# Mutations in a helical minibinder against a nucleotidyltransferase domain

## The starting design and how it sat

The target was a nucleotidyltransferase domain-containing protein from the PVC group of bacteria. The binder was a 69-residue helical minibinder. All structures and outcomes reported here were computed by models; none was measured at the bench.

Target sequence: MSGARTVERRRAPQLARRYARALRAELAGQVRLITLYGSRARGDAHAGSDYDFLVVLDSPTQKERETVMATGAQLLLETDQLCTALVYSPEQWEQVQQSPLGWNILREGVEL

Starting binder sequence: NEISKIYKLIFKKWKESKDPKKLSELIYSILIYLFRQNKDSAKEVFEIFKEKGLASDEVIDSFEDKLEQ

The two are predicted to dock like this:
């Protein structure tokens, strides 16, 4: 039986899926969640709109934060598209969920 | 060349963003990416960013600290 199935990630823009794959390749099992939010997730972006990401890592270190920074810079140089990220621990993400930012991400976010 | 492409992208994004913190984060992210590829190339680009006024004091302090570790 062909096991190919449509997954939720196929709704996300191709660049966002590429960003998430790159982060998971570099950070492996440290990634708890990657979510696209903002205009690119809502579908009301213009051509110059940034790609805004939430990235939740287990106990993020400075080296891991730098990995996220470098991944975004690499994609910018390859594609001319700016990928920016908010990097949180699970505890920090729980706290942010009590704020307007967290409400927007929960409401409009596209999980990757 | 590679450096010329970097300038073009920074200028384009600088025109689109009015937030100097976003610009500083972008500059630092580019320097970190280059550093991972080749430390000497990152140093060269860093000196050019300083000369052109693209690196904020925070970026300069942070990246100089990284270079000295």
């Amino acid at each position: 039986m062909s096991g190919a199935r449509t997954v939720e990630r196929r709704r996300a823009p191709q660049l966002a899926r590429r960003y998430a794959r790159a982060l998971r390749a570099e950070l492996a099992g440290q990634v708890r969640l990657i979510t696209l939010y903002g205009s690119r997730a809502r579908g009301d972006a213009h051509a110059g709109s940034d790609y805004d990401f939430l990235v939740v890592l287990d106990s993020p270190t400075q080296k891991e934060r730098e990995t996220v920074m470098a991944t975004g810079a690499q994609l910018l140089l390859e594609t001319d598209q700016l990928c920016t990220a908010l990097v949180y621990s699970p505890e920090q993400w729980e706290q942010v969920q009590q704020s307007p930012l967290g409400w927007n991400i929960l409401r409009e976010g596209v999980e990757l | 060349n590679e450096i010329s492409k970097i300038y073009k992208l920074i200028f384009k994004k600088w025109k689109e963003s009015k937030d100097p913190k976003k610009l500083s984060e972008l500059i630092y992210s580019i320097l970190i990416y280059l550093f991972r590829q080749n430390k000497d190339s990152a140093k060269e680009v860093f000196e050019i960013f300083k000369e052109k006024g693209l690196a904020s004091d925070e970026v300069i302090d942070s990246f100089e600290d990284k270079l000295e570790q």

The starting design lay mainly along a target helix running through E66, M69, A70, A73, Q74, L76 and L77, with helices 1 and 2 supplying most of the contacts. From binder helix 1, K5 hydrogen-bonded to the backbone of target L77 and packed against that residue, L9 packed on L76, L77 and D80, and K13 packed on L82. From helix 2, L26 covered L76, Y28 and S29 met M69, I32 met E66, and Y33 spanned A70, A73, Q74 and L77. Charge pairs framed this greasy strip: binder K22 with target D50, R36 with E26, and K66, on helix 4, with E66. One feature looked unfavorable, as binder E16 sat close to target D50, which is also acidic.

Each mutant below was compared with the current lead, which at first was this starting design.

## I to N at position 32

With N at position 32, predicted binding to the target was far weaker than for the current lead, which stayed unchanged. I32, on helix 2, had packed on target E66. The model gave no trustworthy placement for the mutant, so its new contacts could not be read. A plausible reason is that a polar amide replaced a greasy side chain in a largely nonpolar part of the interface.

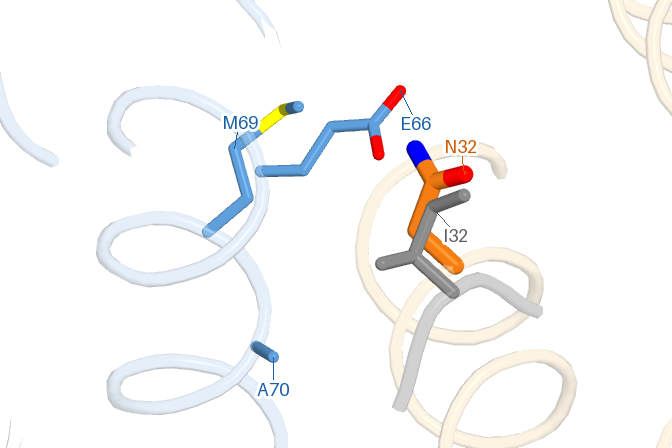
Close-up of I32N, with the old side chain in gray, the new one in orange and target residues E66, M69 and A70 in blue. These views use one predicted model apiece and draw its polar contacts as dashes; the text goes by what most predictions agree on, which may be fewer bonds.

## I to L at position 32

The predicted affinity of the I32L mutant, set against the current lead, came out about even, and I32 was kept. L32 still packed on target E66 and also reached M69, while binder Y33 lost its contact with A73. Leucine is as greasy as isoleucine and similar in size, which probably explains the small effect.

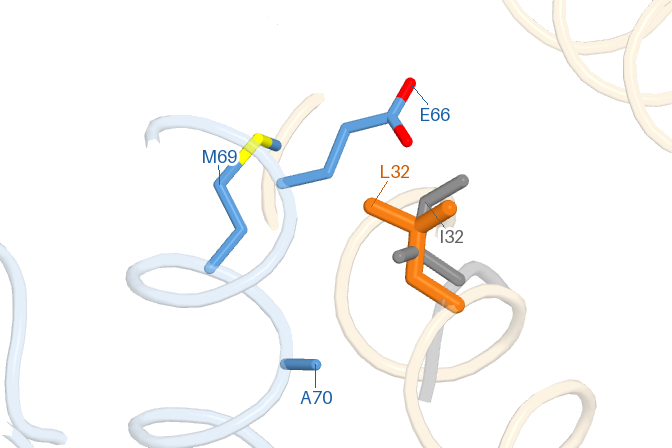
Close-up of I32L with target residues E66, M69 and A70.

## L to A at position 9

The affinity conferred by L to A at position 9 was predicted to roughly equal that of the current lead, so L9 remained. On helix 1, L9 had packed on target L76, L77 and D80; A9 kept only L76. Binder K5 also lost its hydrogen bond to the backbone of L77. These losses would suggest weaker binding, and the contacts do not explain why none was predicted.

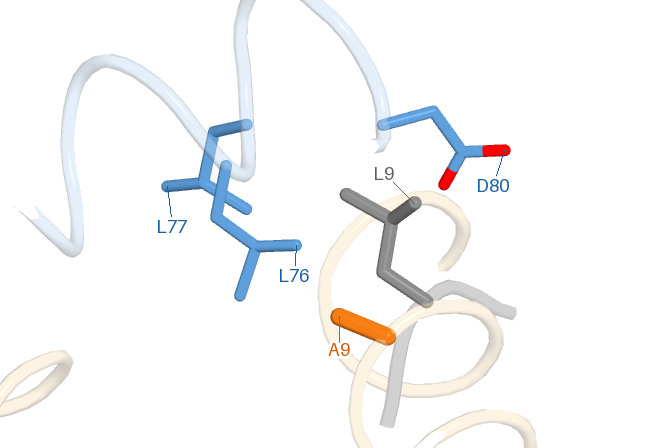
Close-up of L9A with target residues L76, L77 and D80.

## L to Q at position 9

After L to Q at position 9, the binder was predicted to bind about as before, and the mutation was not carried forward. Q9 had no steady contact with the target, whereas L9 had touched L76, L77 and D80. Together with the alanine mutant, this suggests that the leucine's contacts contributed little to the predicted affinity.

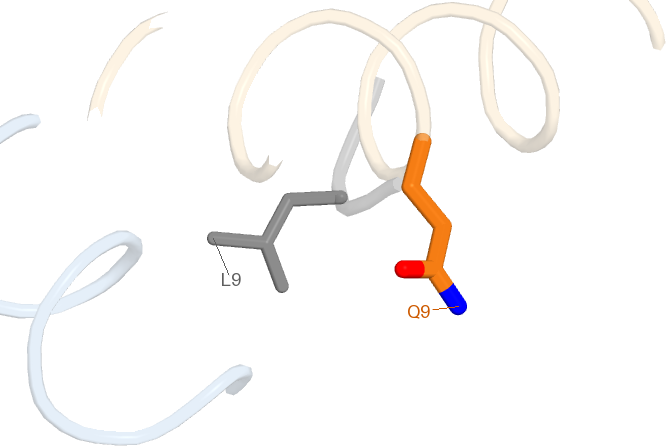
Close-up of L9Q, with the old binder laid onto the new pose; no target residue is close enough to be drawn.

## K to R at position 22

With R at position 22, predicted binding to the target was about the same as for the current lead, which kept K22. The lysine, on helix 2, had formed a salt bridge with target D50; the arginine bridged both D50 and D52. Both side chains are positively charged, so the main attraction was probably already in place.

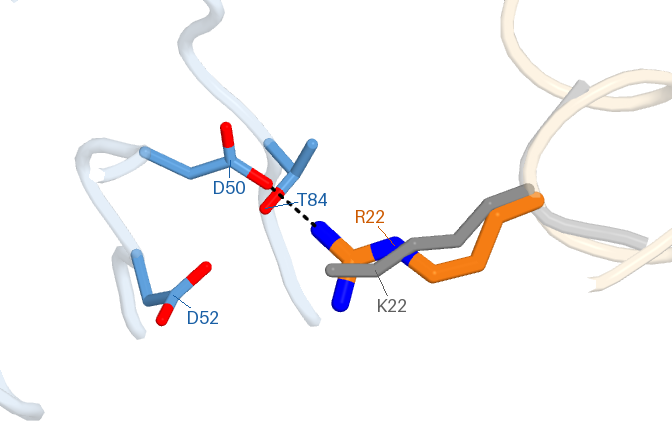
Close-up of K22R with target residues D50, D52 and T84.

## K to R at position 13

The predicted affinity of the K13R mutant, set against the current lead, came out ahead, and R13 was carried forward. K13, on helix 1, had only packed on target L82. R13 kept that contact and added a salt bridge to D80 and a hydrogen bond to its backbone. The neighboring K12 also formed a salt bridge with D80, and binder E16 no longer sat close to D50. The likely reason for the gain is better pairing of positive charge with the acidic D80.

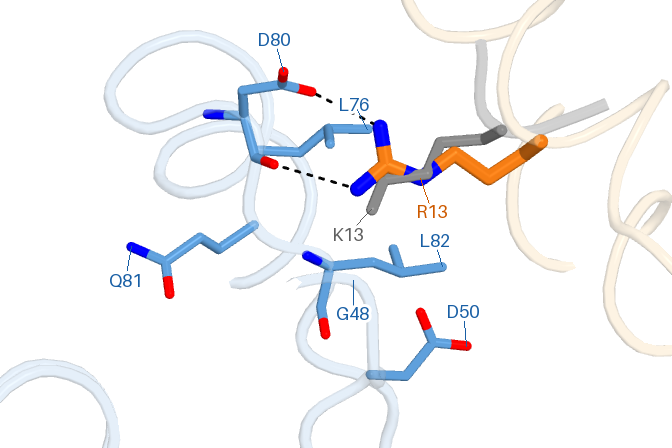
Close-up of K13R with target residues G48, D50, L76, D80, Q81 and L82.

## K to M at position 5, Y to I at position 28 and Y to S at position 33

The affinity conferred by these three mutations was predicted to trail that of the current lead by a wide margin, and none was kept. K5 had held the backbone of target L77, Y28 had packed on M69, and Y33 had covered A70, A73, Q74 and L77. No reliable pose emerged for the mutant. Swapping the broad, aromatic Y33 for a small, polar serine may have contributed, but the three changes were not separated.

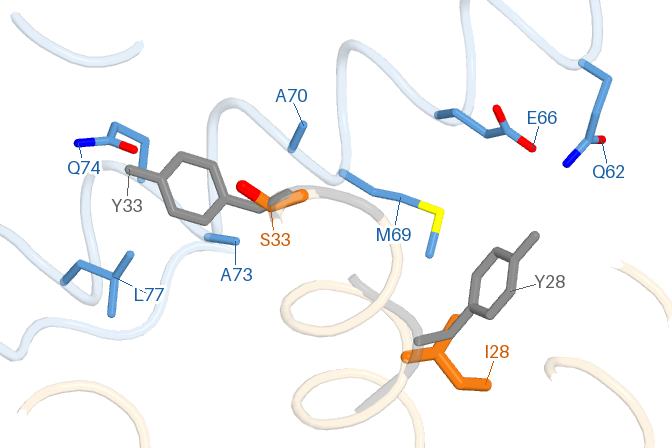
Close-up of Y33S and Y28I with target residues Q62, E66, M69, A70, A73, Q74 and L77.

## I to V at position 30

After I to V at position 30, the binder was predicted to bind about as before, so I30 stayed. On helix 2, I30 only grazed target A73 and L76; V30 made similarly light contact with A73 and L77. Losing one carbon from a greasy side chain at the margin of the contact would be expected to matter little.

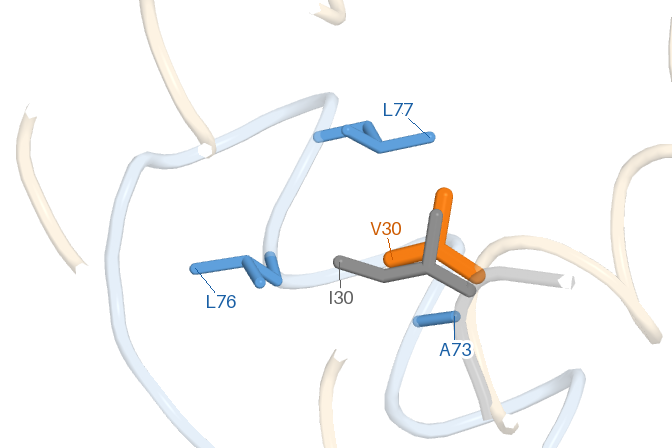
Close-up of I30V with target residues A73, L76 and L77.

## K to R at position 12, L to M at position 26 and S to N at position 41

With these three mutations in place, predicted binding to the target was stronger than for the current lead, and all three were carried forward. On helix 1, R12 kept the salt bridge with target D80 that K12 had made. On helix 2, L26 had only grazed L76 and L82 in that lead, whereas M26 packed on both, and the unchanged I30 now packed on L76. Position 41, on helix 3, had no steady target contact before or after. The fuller greasy contact around M26 may have helped, but no mutant tested these changes singly.

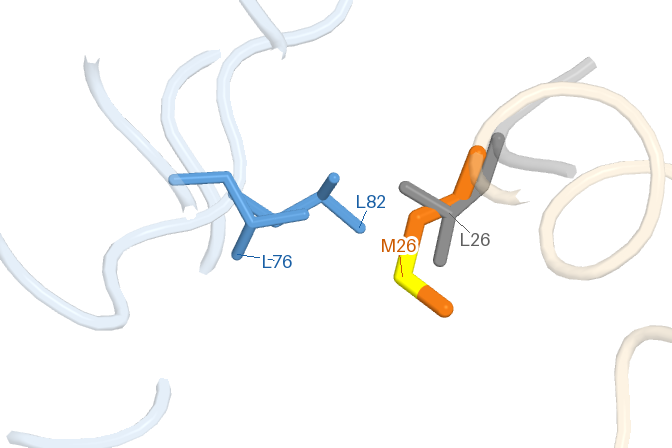
Close-up of L26M with target residues L76 and L82.

## L to N at position 9, K to N at position 22 and K to N at position 66

The predicted affinity of this triple mutant, set against the current lead, came out far behind, and the lead was unchanged. N9 merely grazed target D80, losing the packing of L9 on L76 and L77. N22 lost both the salt bridge of K22 with D50 and its packing on L82. N66 only skimmed E66, which K66 had paired with and packed against. Binder Y28 gained a hydrogen bond to E66, but R36 lost its salt bridge with E26. Removing two positive charges facing acidic residues is a likely contributor, though the shares of the three mutations remain unknown.

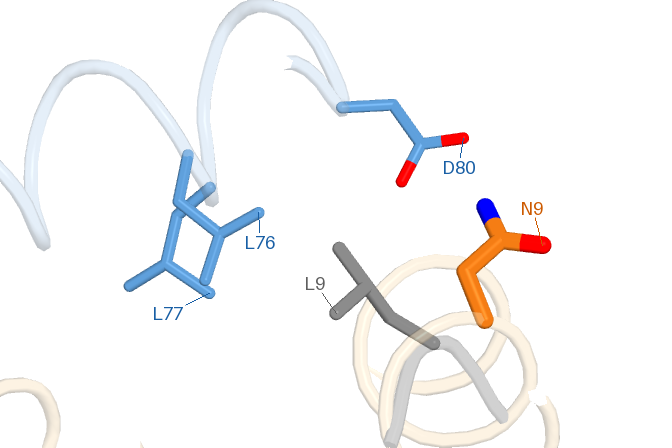
Close-up of L9N with target residues L76, L77 and D80.

## Y to A at position 33

The affinity conferred by Y to A at position 33 was predicted to trail that of the current lead, so Y33 was retained. The tyrosine had packed on target A70, A73, Q74 and L77; the alanine kept only A70. Binder Q37 gained a hydrogen bond to Q74, evidently without making up the difference. The small side chain probably left too much of the surface uncovered.

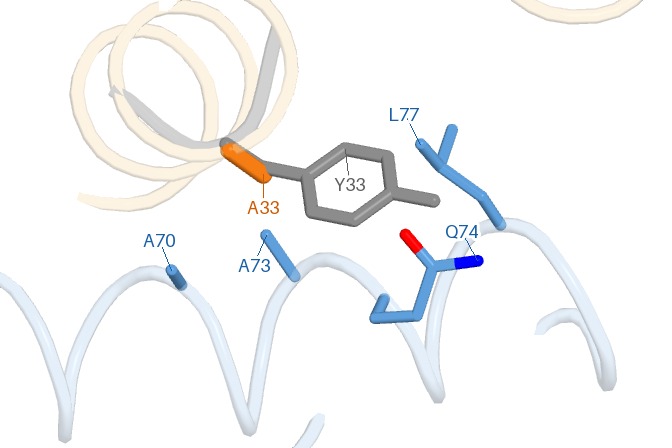
Close-up of Y33A with target residues A70, A73, Q74 and L77.

## K to E at position 66

After K to E at position 66, the binder was predicted to bind more loosely, and K66 was kept. This residue, on helix 4, had formed a salt bridge with target E66 and packed on it. The mutation set two glutamates near each other, so like-charge repulsion probably replaced attraction.

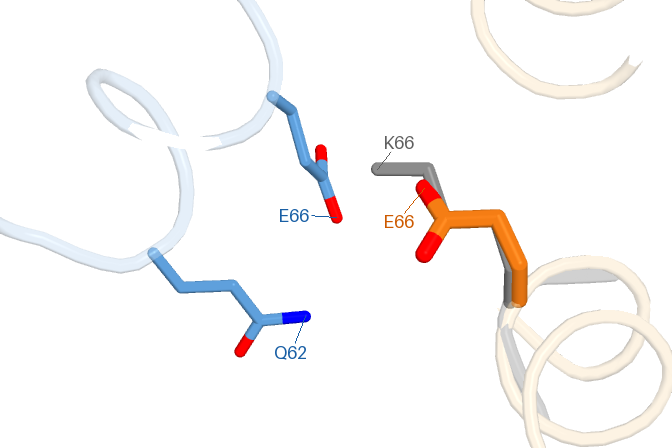
Close-up of K66E with target residues Q62 and E66.

## I to Y at position 6 and K to R at position 22

With both mutations in place, predicted binding to the target was weaker than for the current lead, and neither was adopted. Y6, on helix 1, still packed on target L77, as I6 had. R22 bridged D50 and D52 but gave up the packing of K22 on L82. Binder R13 meanwhile exchanged its salt bridge with D80 for one with D50. That exchange may have mattered, but the pair cannot be untangled: K22R alone had been neutral in the earlier starting background.

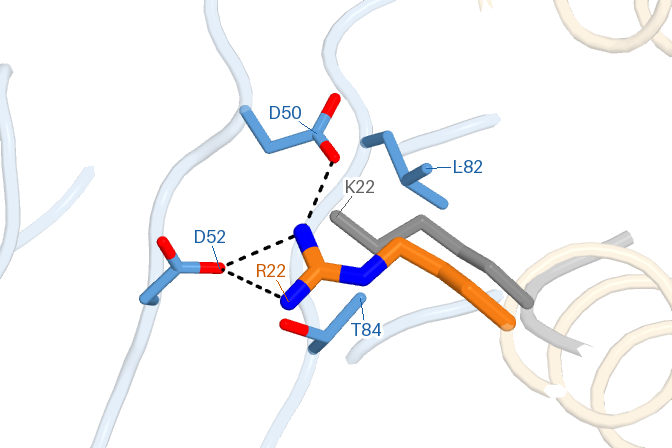
Close-up of K22R with target residues D50, D52, L82 and T84.

## N to S at position 1 and W to H at position 14

The predicted affinity of this double mutant, set against the current lead, came out ahead, and both mutations were carried forward. Neither the N-terminal loop residue at position 1 nor position 14, on helix 1, had a steady target contact before or after. The contacts therefore do not explain the gain, and the two changes were not tested apart.

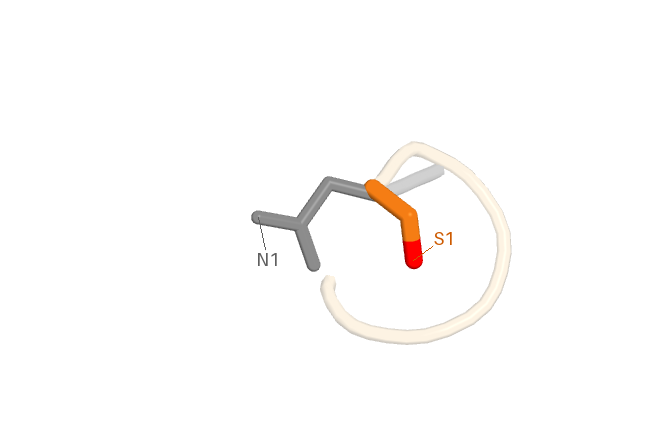
Close-up of N1S; no target residue is close enough to be drawn.

## I to K at position 30 and R to Q at position 36

The affinity conferred by this pair was predicted to trail that of the current lead by a wide margin, and both original residues stayed. I30 had packed on target L76 and L77, while R36 had bridged E26 and packed on A70. In the mutant the binder adopted a different pose, in which K30 bridged D50 and D52 and hydrogen-bonded to T84, and Q36 hydrogen-bonded to the backbone of V87. The new polar contacts apparently did not repay the loss of the original greasy packing and charge pair, though the share of each mutation is unknown.

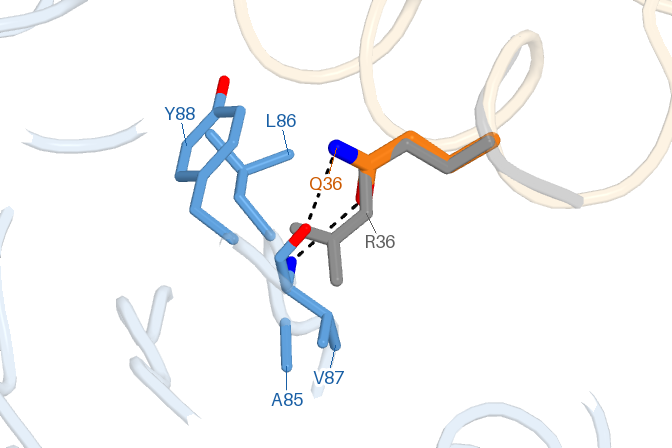
Close-up of R36Q, with the old binder laid onto the new pose and target residues A85, L86, V87 and Y88.

## L to M at position 9 and S to A at position 29

After these two mutations, the binder was predicted to bind about as before, and the lead did not change. M9 packed on target L76 and L77, as L9 had, and also on D80. A29, on helix 2, kept the contact of S29 with M69. The near-identical contacts fit the flat result.

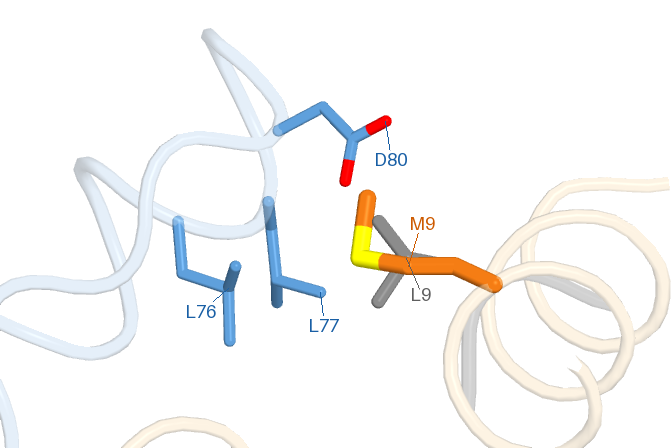
Close-up of L9M with target residues L76, L77 and D80.

## Y to F at position 33

With F at position 33, predicted binding to the target was about the same as for the current lead, which kept Y33. F33 packed on target A70, A73, Q74 and L77, exactly the set that Y33 had covered. The aromatic ring, rather than the tyrosine hydroxyl, therefore seems to supply what this position needs.

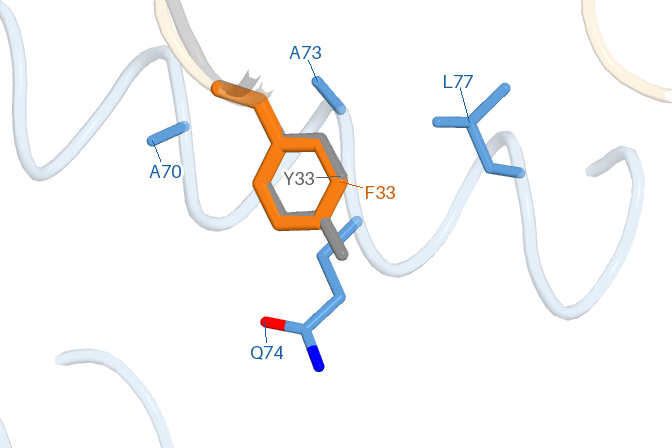
Close-up of Y33F with target residues A70, A73, Q74 and L77.

## The final design

The best design was the lead carrying N1S, K12R, K13R, W14H, L26M and S41N. It was predicted to bind far more strongly than the starting design, in a confidently modelled pose.

Final binder sequence: SEISKIYKLIFRRHKESKDPKKLSEMIYSILIYLFRQNKDNAKEVFEIFKEKGLASDEVIDSFEDKLEQ

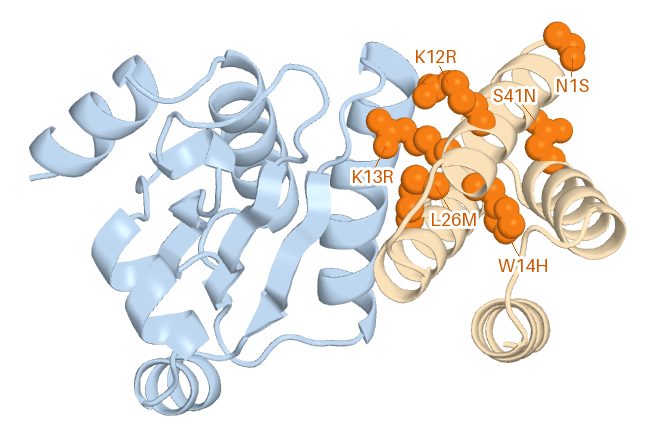
The whole final complex, with the target in pale blue, the binder in pale orange and the side chains that differ from the start as orange spheres.

## What this target wants from a binder

The predictions favor a greasy, partly aromatic face on binder helix 2, laid against the target helix from E66 to L77, with positive charge around it. Position 33 carries much of that face and calls for a large aromatic residue: tyrosine and phenylalanine were equivalent, while alanine was worse. Position 32 accepts isoleucine or leucine but not asparagine. Position 30 tolerates valine; lysine there appeared only alongside R36Q, in a mutant that fared far worse.

Around the edge, the acidic residues D50, D80, E66 and E26 favor lysine or arginine opposite them. Arginine at position 13, facing D80, has the clearest support. Position 66 should stay positive, since glutamate there was worse. Position 22 is best kept positive too, although its loss was tested only in combination, and arginine brought no gain over lysine.

Position 9 is forgiving, with alanine and glutamine both neutral on their own. Methionine at position 26 is promising but came with other changes, and the gain from positions 1 and 14 remains unexplained. The main things to avoid are polar residues in the greasy center, small ones at position 33, and negative charge facing the target's acidic rim.